Editing a nanobody against an Acidobacteriota PsbP domain

A lone arginine stands out in this binding site, projecting from a strand amid phenylalanine-rich loops and lysine-bearing helices. The target is a PsbP C-terminal domain-containing protein from unclassified Acidobacteriota, and the binder is a 118-residue nanobody. Nothing here has been assayed: the structures and the effects on binding are all computed.

Target sequence: MRRPVALAVVLLTLAVSASAKEYQSSFGFTVDIPDNWLALTKLAIEENPALAGAPGANVGTLDPKVLQDLKAKVENGDFEMFFDRATSDAAFADNINVRVGQGKIPGTPDETKAKCTAYAQALAKFAKRTLAVAPCETRTVGALPMFYVEYEGFVAGTVTMQYQVARPDGKLIFLTATCKRASLDKFRPDFEAIVKSIRFS

Starting nanobody: QVQLVESGGGLVQPGGSLRLSCAASGFTLLGYIVNWYRQVPGQGLEWVTSIQTGGTADYADSVKGRFTVSRDNPKSTVSLQMNSLKPEDTGVYYCMAQNVFVPEFEHWGQGTQVTVSS

Structure prediction before any mutation:
């Protein structure tokens, strides 16, 4: 073949993509988190006790007292958190929180509609105002059925995106991402990749 | 113990002023949105005002222009200045701290009574 040049020189521009680490959640799932994210989990704190005390090096300009408060709640088992260092700044630390709760993944369109109605009503009560809740739907992510809801974040200028997925024991894992609206185009693909990496065992 | 502590309630005549305070005990209010609610006799719980971590505030229409919420981050306190008080402002005032990262995680105060009566 006299003209192989166009084939051999195509460099994949994927070299910029950060690698990810496997994290074992204390809530009974495993997930891949990009290396440039900060994990605030019981295991991460145990492996590096200074993790929550490092100012600015962890997440933008997150105040050390705020980080220590979050660390205490993680150690208490209230939730786990992951921060996106690339999109976090002085205005807001873009993040995912993870917690366990009760509920059921809808199995039919009518069940999905009913859950979305109930969710919007609960949010309005919580926020003391009506929030637009869209999308609100059941999705398949990899092989897993998940409930997805997206709404205006409680912090002004943010967006909240939540996935719910059933554990083998029937409890739900809630993965709730909140980011600045300006961050959304970069943050959303990373969040979707993280959710797609969820596995049990 | 982790709790919010309100103070500054009392009896005041119509047109008078009160200043309520809300202080965190056992935790810091940094990283929290702080809200004020009131329970008016014969009515349910009513939202009054919210203040963001950076100090941006929002108010219910019924109090706008009369009430001012502020926060002192070094002191980990939030204050509610209530001017031009009316009998319909009578109620139990609660502060509630809502975590900016996990909004479902709330701390509630015990409440302080405000009575506006001639």
């Amino acid at each position: 073949m006299r003209r192989p040049v166009a084939l051999a020189v195509v460099l994949l521009t994927l070299a910029v993509s950060a690698s990810a680490k496997e994290y074992q959640s204390s809530f009974g799932f495993t997930v891949d988190i990009p290396d440039n994210w900060l994990a605030l989990t019981k295991l991460a704190i145990e492996e590096n006790p200074a993790l929550a005390g490092a100012p600015g090096a962890n997440v933008g300009t997150l105040d050390p007292k705020v980080l220590q408060d979050l660390k205490a709640k993680v150690e208490n088992g209230d939730f786990e958190m992951f921060f996106d260092r690339a999109t976090s700044d002085a205005a807001f630390a873009d993040n995912i929180n993870v917690r366990v709760g009760q509920g059921k993944i809808p199995g039919t369109p009518d069940e999905t509609k009913a859950k979305c109605t109930a969710y919007a009503q609960a949010l309005a009560k919580f926020a003391k105002r009506t929030l637009a809740v869209a999308p609100c739907e059941t999705r398949t992510v990899g092989a897993l059925p998940m409930f997805y809801v997206e709404y205006e974040g409680f912090v002004a200028g943010t967006v909240t995106m939540q996935y719910q997925v059933a554990r083998p024991d029937g409890k739900l894992i809630f993965l709730t991402a909140t980011c600045k609206r300006a961050s959304l185009d970069k943050f959303r693909p990373d969040f979707e990749a993280i959710v797609k990496s969820i596995r049990f065992s | 113990q982790v709790q919010l502590v309100e103070s500054g309630g009392g009896l005041v005549q119509p047109g008078g002023s009160l200043r309520l305070s809300c202080a965190a005990s056992g935790f810091t209010l940094l990283g929290y949105i702080v809200n004020w609610y009131r329970q008016v006799p014969g009515q349910g719980l009513e939202w009054v005002t919210s203040i963001q971590t950076g100090g941006t505030a929002d108010y219910a229409d019924s109090v706008k222009g009369r009430f001012t919420v502020s926060r002192d981050n070094p002191k980990s306190t939030v204050s509610l200045q209530m001017n031009s008080l009316k009998p319909e402002d009578t109620g139990v005032y609660y502060c509630m701290a809502q975590n900016v990262f996990v909004p479902e995680f709330e701390h509630w105060g015990q409440g302080t009574q405000v009575t506006v009566s001639s």

Numbering runs sequentially along each chain, without an antibody scheme. The starting binder engages mostly through CDR3, where F101 sits among the target's L62, L70, M81, F83, F92 and A93, and E104 forms a salt bridge with the arginine, target R99. Each design is built on the best so far, which I call the baseline.

The first design combines L30K, G31A and Y32K in CDR1. Edited this way, the nanobody is predicted to bind less strongly. In the baseline, L30 rests against target K65, G31 grazes target V66, and Y32 hydrogen bonds to target D69 and K73. The variant has no reliable pose. New lysines facing a helix that already carries K65 and K73 may be repelled, though no single edit can be blamed.

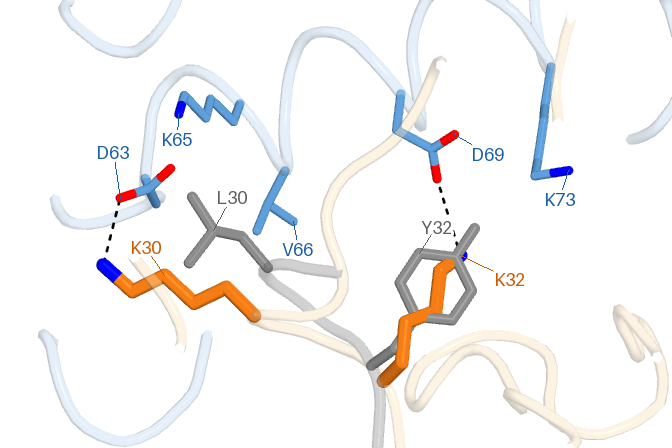
L30K and Y32K near target D63, K65, V66, D69 and K73, with old side chains gray, new ones orange and target residues blue. Dashes in these pictures mark polar contacts in a single prediction; only those that persist from model to model count as bonds in the text.

Next come F101L and F105Y in CDR3. Versus the baseline, this variant is expected to be the weaker binder, and the model cannot place it with confidence. Leucine would probably fill the hydrophobic pocket around binder F101 less completely than a ring does. Tyrosine also adds a hydroxyl where F105 lies against target K73 and D78, so either edit could be responsible.

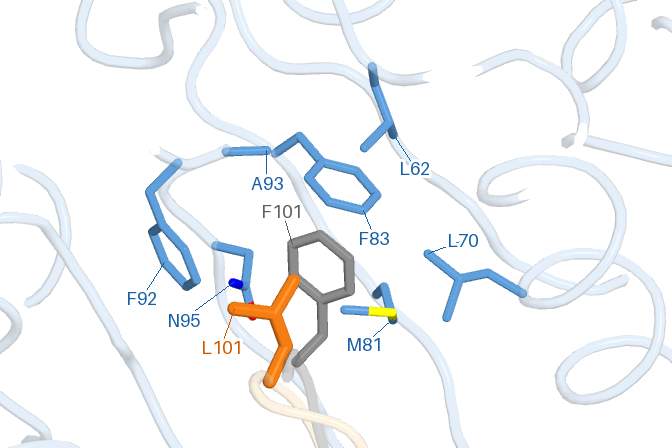
F101L laid onto the earlier pose, among target L62, L70, M81, F83 and F92.

The binder bearing I33Y, in CDR1, is predicted to stick to the target worse than the baseline. I33 only brushes target F154 and V155, and the tyrosine version finds no convincing pose. Perhaps the larger ring does not fit there, since a light contact need not mean spare room.

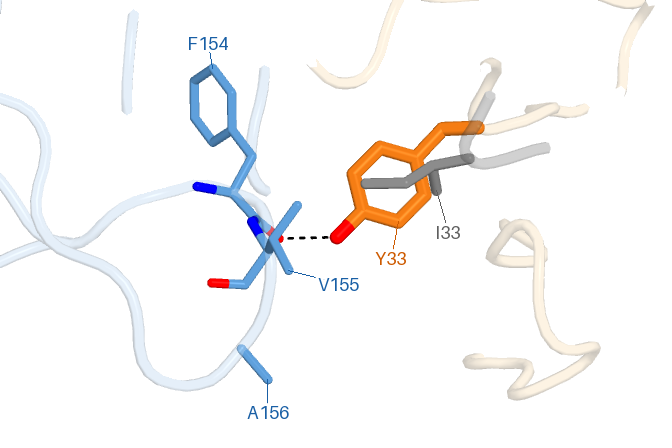
I33Y beside target F154, V155 and A156.

With Y32H, the modelled interaction keeps about the strength of the baseline. The tyrosine's hydrogen bonds to target D69 and K73 give way to a faint touch between the shorter histidine and D69, and binder F105 loses its packing against K73. Those hydrogen bonds therefore seem dispensable here. The edit is not kept.

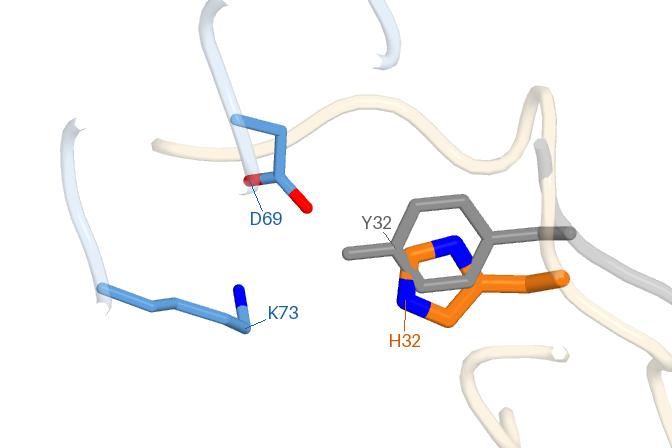
Y32H with target D69 and K73.

Pairing Y32K with F105Q is predicted to be detrimental to binding. Both original rings contact target K73, one by hydrogen bonding and the other by packing, and without them no pose is trustworthy. Since histidine is tolerated at binder position 32, I suspect the added positive charge or the lost nonpolar surface at 105 more than the missing hydrogen bonds.

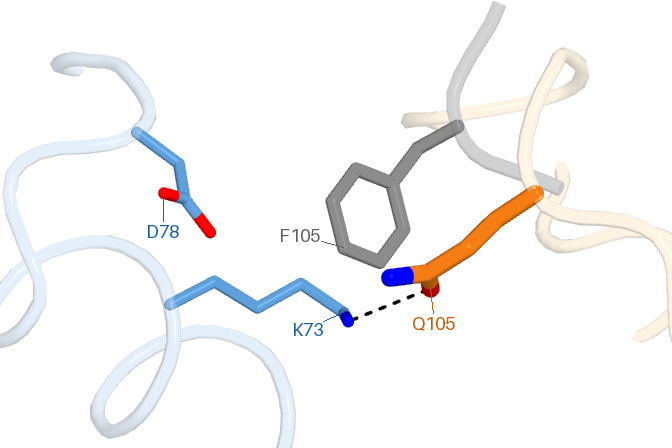
F105Q with target K73 and D78.

The model suggests that Y32K together with V102Y hinders recognition of the target. V102, in CDR3, tucks against target F79, M81 and N97, where tyrosine may be too bulky. There is no dependable structure to check that against, and Y32K could account for the loss by itself.

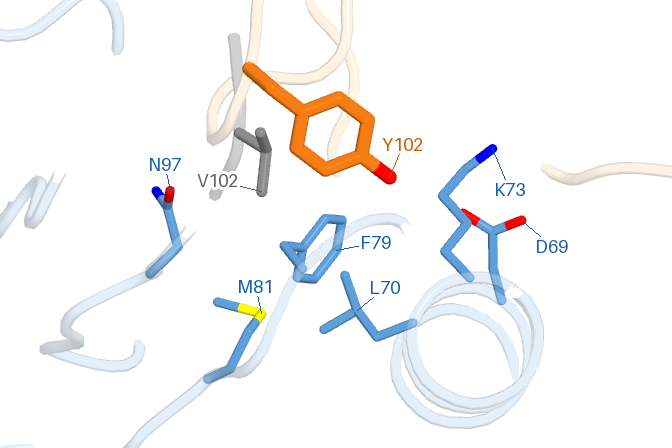
V102Y near target L70, K73, F79, M81 and N97.

Given F105L alone, the nanobody is predicted to bind about as strongly as before. Leucine still leans on target K73 but gives up D78, while binder E104 gains a hydrogen bond to target T176. An aliphatic group apparently covers the lysine's hydrocarbon stem well enough. The starting sequence remains the baseline.

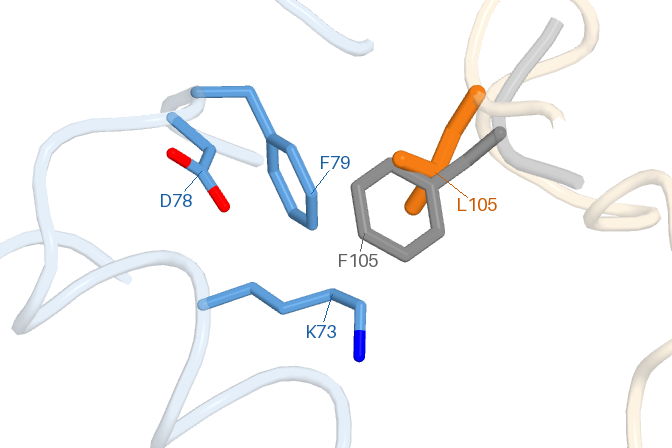
F105L with target K73, D78 and F79.

Another design makes three CDR3 edits, Q98L, F105H and E106R, and is computed to be a far stronger binder than the baseline. L98 meets target F154 as the glutamine did, but offers the ring a wholly nonpolar surface. H105 retains target K73 and loses D78. R106 packs against target F126, which the glutamate hardly reached, and arginine's long, flat-ended side chain generally suits aromatic rings. Binder Q52 also gains hydrogen bonds to the backbone of target F154 and A156. This comparison cannot divide the credit, and all three edits enter the baseline.

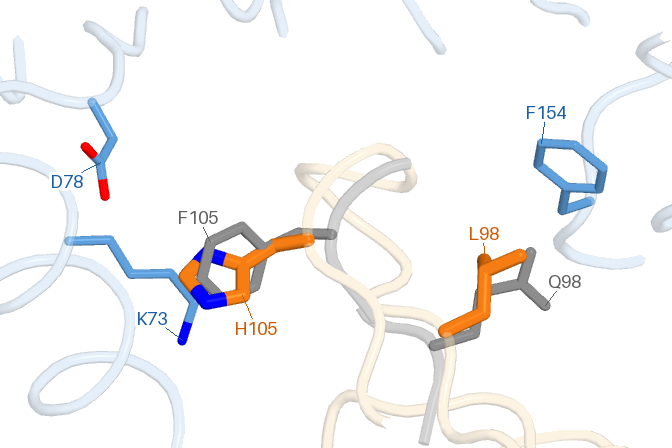
F105H and Q98L with target K73, D78 and F154.

The binder carrying the reversion L98Q is predicted to hold the target far worse than this new baseline. Once glutamine replaces the leucine lying on target F154, the complex has no reliable pose. This isolates L98 as important in the current sequence, probably because covering a phenylalanine with hydrocarbon is more favorable than burying an amide against it.

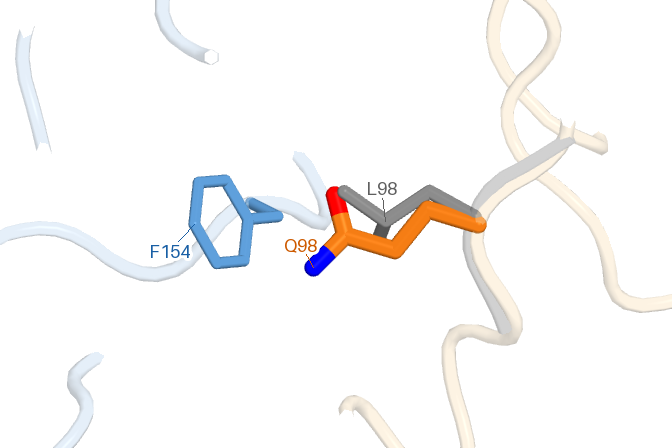
L98Q laid onto the earlier pose, beside target F154.

With N99D in CDR3, the modelled interaction loses a great deal of strength against the baseline. The asparagine lightly touches target D69, L70 and K73. Aspartate makes a salt bridge to K73, while binder Y32 loses its hydrogen bond to D69. Placing a carboxylate near the target's acidic D69 and nonpolar L70 plausibly costs more than the salt bridge returns.

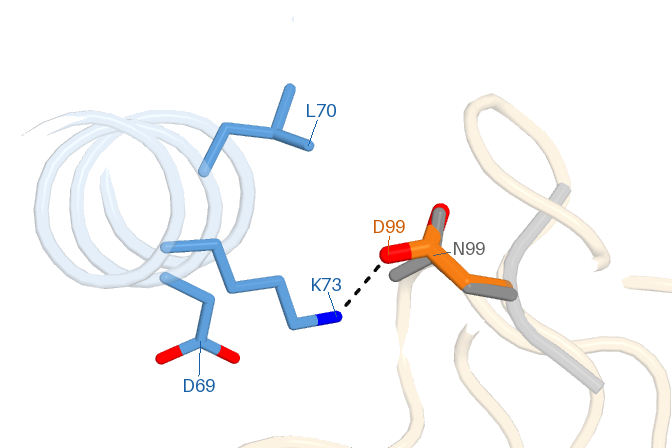
N99D with target D69, L70 and K73.

For predicted binding, F101H is highly detrimental. In the baseline, F101 is surrounded by target L62, V66, L70, M81, F83, F92, A93 and N95, with its backbone hydrogen bonded to N97. The histidine variant cannot be placed confidently. Its smaller, more polar ring seems a poor match for this largely greasy pocket.

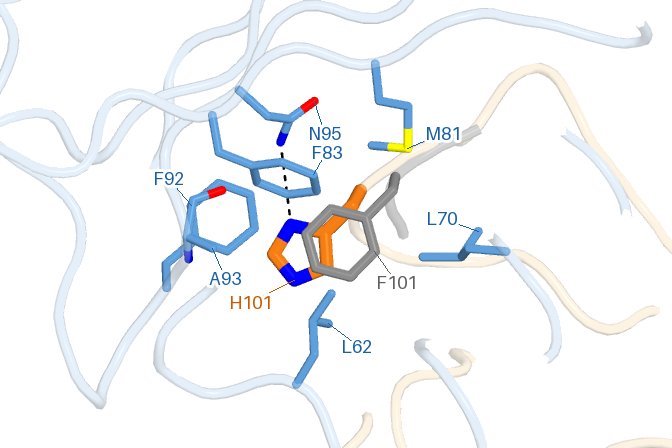
F101H among target L62, L70, M81, F83 and F92.

According to the model, V100K with E104G severely hinders recognition, and no clear pose emerges. The first edit puts a charge where valine lies against target V155, and the second removes the salt bridge to target R99. Glycine may also loosen CDR3, but these effects cannot be separated.

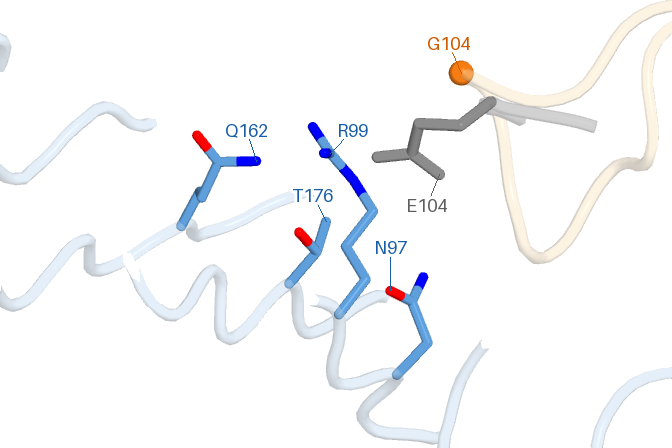
E104G laid onto the earlier pose, with target N97, R99, Q162 and T176.

If the binder takes L29I, T53S and L98Q, it is expected to bind far less strongly. Neither L29 in CDR1 nor T53 in CDR2 has a steady target contact, whereas L98 sits on target F154. The variant lacks a credible pose, as happens with L98Q alone, so that edit is the likely cause.

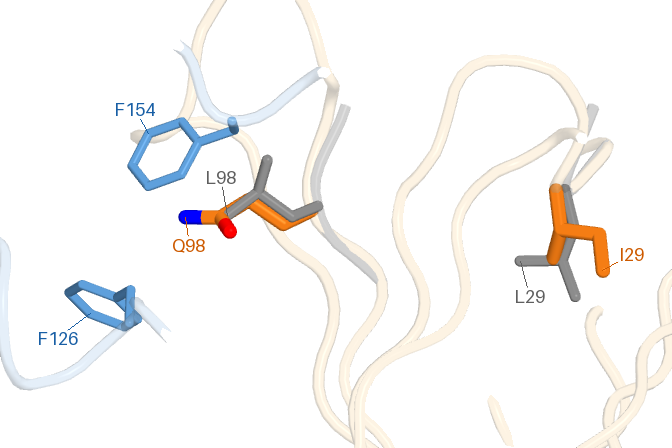
L98Q and L29I laid onto the earlier pose, with target F126 and F154.

The variant with L29I and V100N is predicted to be about as good a binder as the baseline. I29 makes no lasting contact, and N100 packs against target V155 as valine did. Binder L30 shifts from target K65 to V66, binder W108 picks up target F126, and binder F101 loses target F83. Position 100 appears to accept a small, neutral polar residue, but neither edit is carried forward.

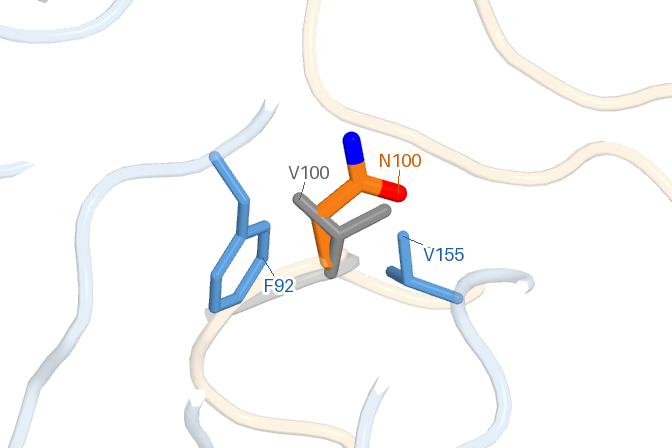
V100N with target F92 and V155.

A binder bearing G31A, M96Y and F101H sticks far worse than the baseline in the model, with no settled pose. G31 skims target V66 and M96 rests on target F126, so larger residues might crowd either spot. However, F101H is very damaging alone, which leaves little to conclude about the other two.

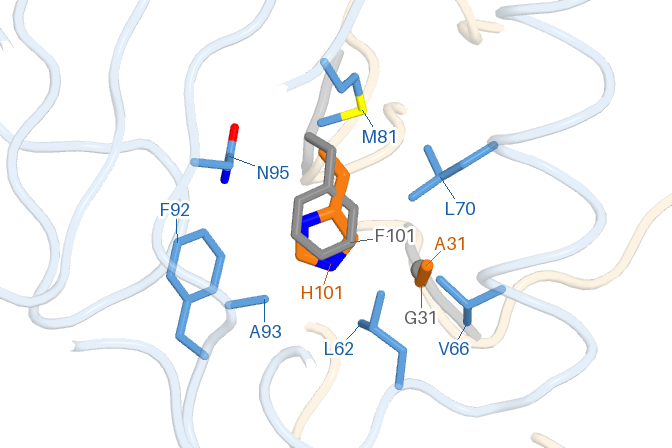
F101H and G31A laid onto the earlier pose, with target L62, V66, L70, M81 and F92.

With N99L and F101Y, the predicted interaction gains strength over the baseline. Where asparagine made only glancing contact, L99 packs against target L70, K73 and F79. Taken with the aspartate result, this suggests that the patch prefers a nonpolar partner. Y101 keeps target L62, V66, L70, F92 and A93 and the backbone hydrogen bond to N97. It gives up M81, F83 and N95 but adds a hydrogen bond to the backbone of A93. Unlike histidine, tyrosine supplies a polar group while retaining the six-membered ring.

Elsewhere, binder L30 gains target V66 and binder V102 gains target M81, while binder I33 leaves target V155 and binder Q52 loses its hydrogen bonds to the target backbone. Both edits join the baseline, their separate shares unknown.

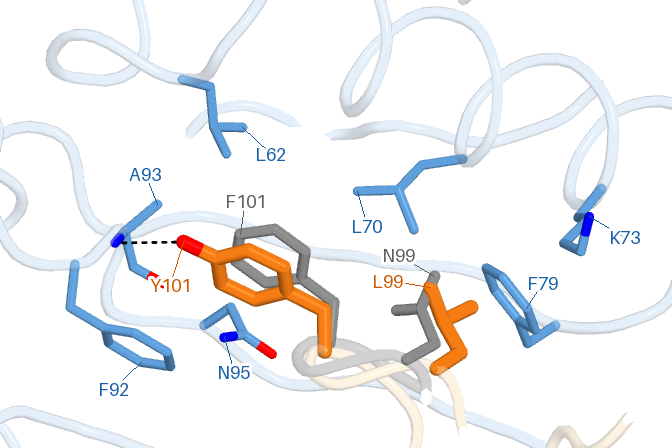
F101Y and N99L with target L62, L70, K73, F79, F92 and A93.

On this baseline, T53S with L98Q is roughly neutral for predicted binding. Binder position 53 has no steady contact either way. L98 touches target F126 and F154, while Q98 keeps only F126. Packing is also lost between binder M96, L99 and Y101 and target F126, K73 and V66, respectively. The contacts do not explain why a previously costly reversion is now tolerated, though L99 and Y101 may anchor the loop enough to make L98 less critical. The baseline stays as it is.

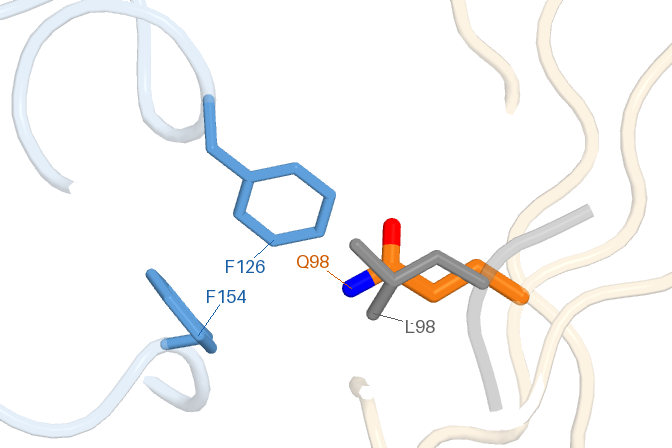
L98Q with target F126 and F154.

The model suggests that E104D enhances recognition of the target. Like glutamate, aspartate packs against target R99, forms a salt bridge with it and hydrogen bonds to target Q162. Binder framework residue Y37 gains a hydrogen bond to the backbone of target K125, and binder L98 loses target F126. The shorter acid may hold the same partners with less flexibility to surrender, or seat the binder a little differently, but its own contacts do not explain the gain. The edit is kept.

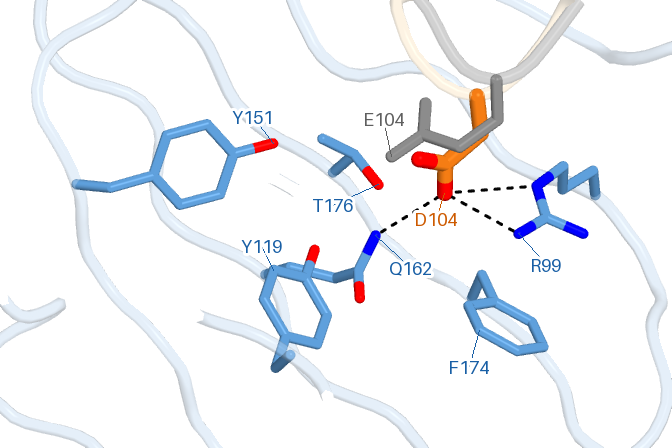
E104D with target R99, Q162, F174 and T176.

The best design overall carries Q98L, N99L, F101Y, E104D, F105H and E106R, all in CDR3. It is predicted to bind far better than the start, with a confidently modelled interface.

Its sequence: QVQLVESGGGLVQPGGSLRLSCAASGFTLLGYIVNWYRQVPGQGLEWVTSIQTGGTADYADSVKGRFTVSRDNPKSTVSLQMNSLKPEDTGVYYCMALLVYVPDHRHWGQGTQVTVSS

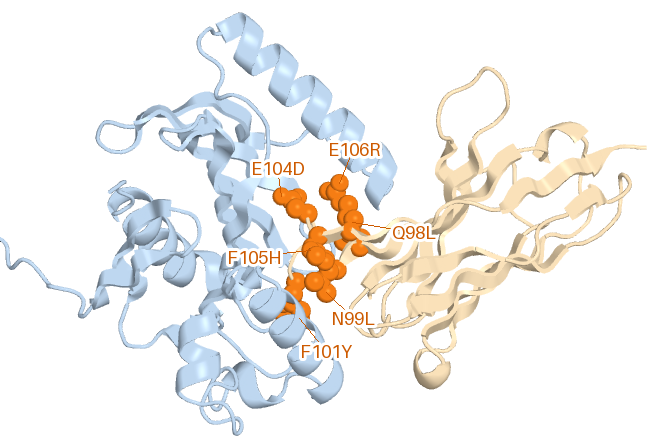
The whole final complex, with the target pale blue, the binder pale orange and side chains that differ from the start as orange spheres.

For this target, the predictions favor a largely hydrophobic CDR3 with one well-placed acid. Binder position 101 does best with phenylalanine or tyrosine in the pocket by target L62 and F92. Leucine at 99 and valine at 102 cover target L70, F79 and M81, and leucine at 98 suits target F154, though its importance depends on the rest of the loop. At 104, aspartate is preferred to glutamate opposite target R99. Arginine at 106, against target F126, belongs to the favored combination but is never tested alone. Positions 32, 100 and 105 allow some variety.

The predictions argue against histidine at binder position 101, aspartate at 99 and tyrosine at 33. Less certainly, because these edits only appear alongside others, they also disfavor CDR1 lysines facing the target's K65 and K73, leucine at 101, a bulky residue at 102 and removal of the acid at 104.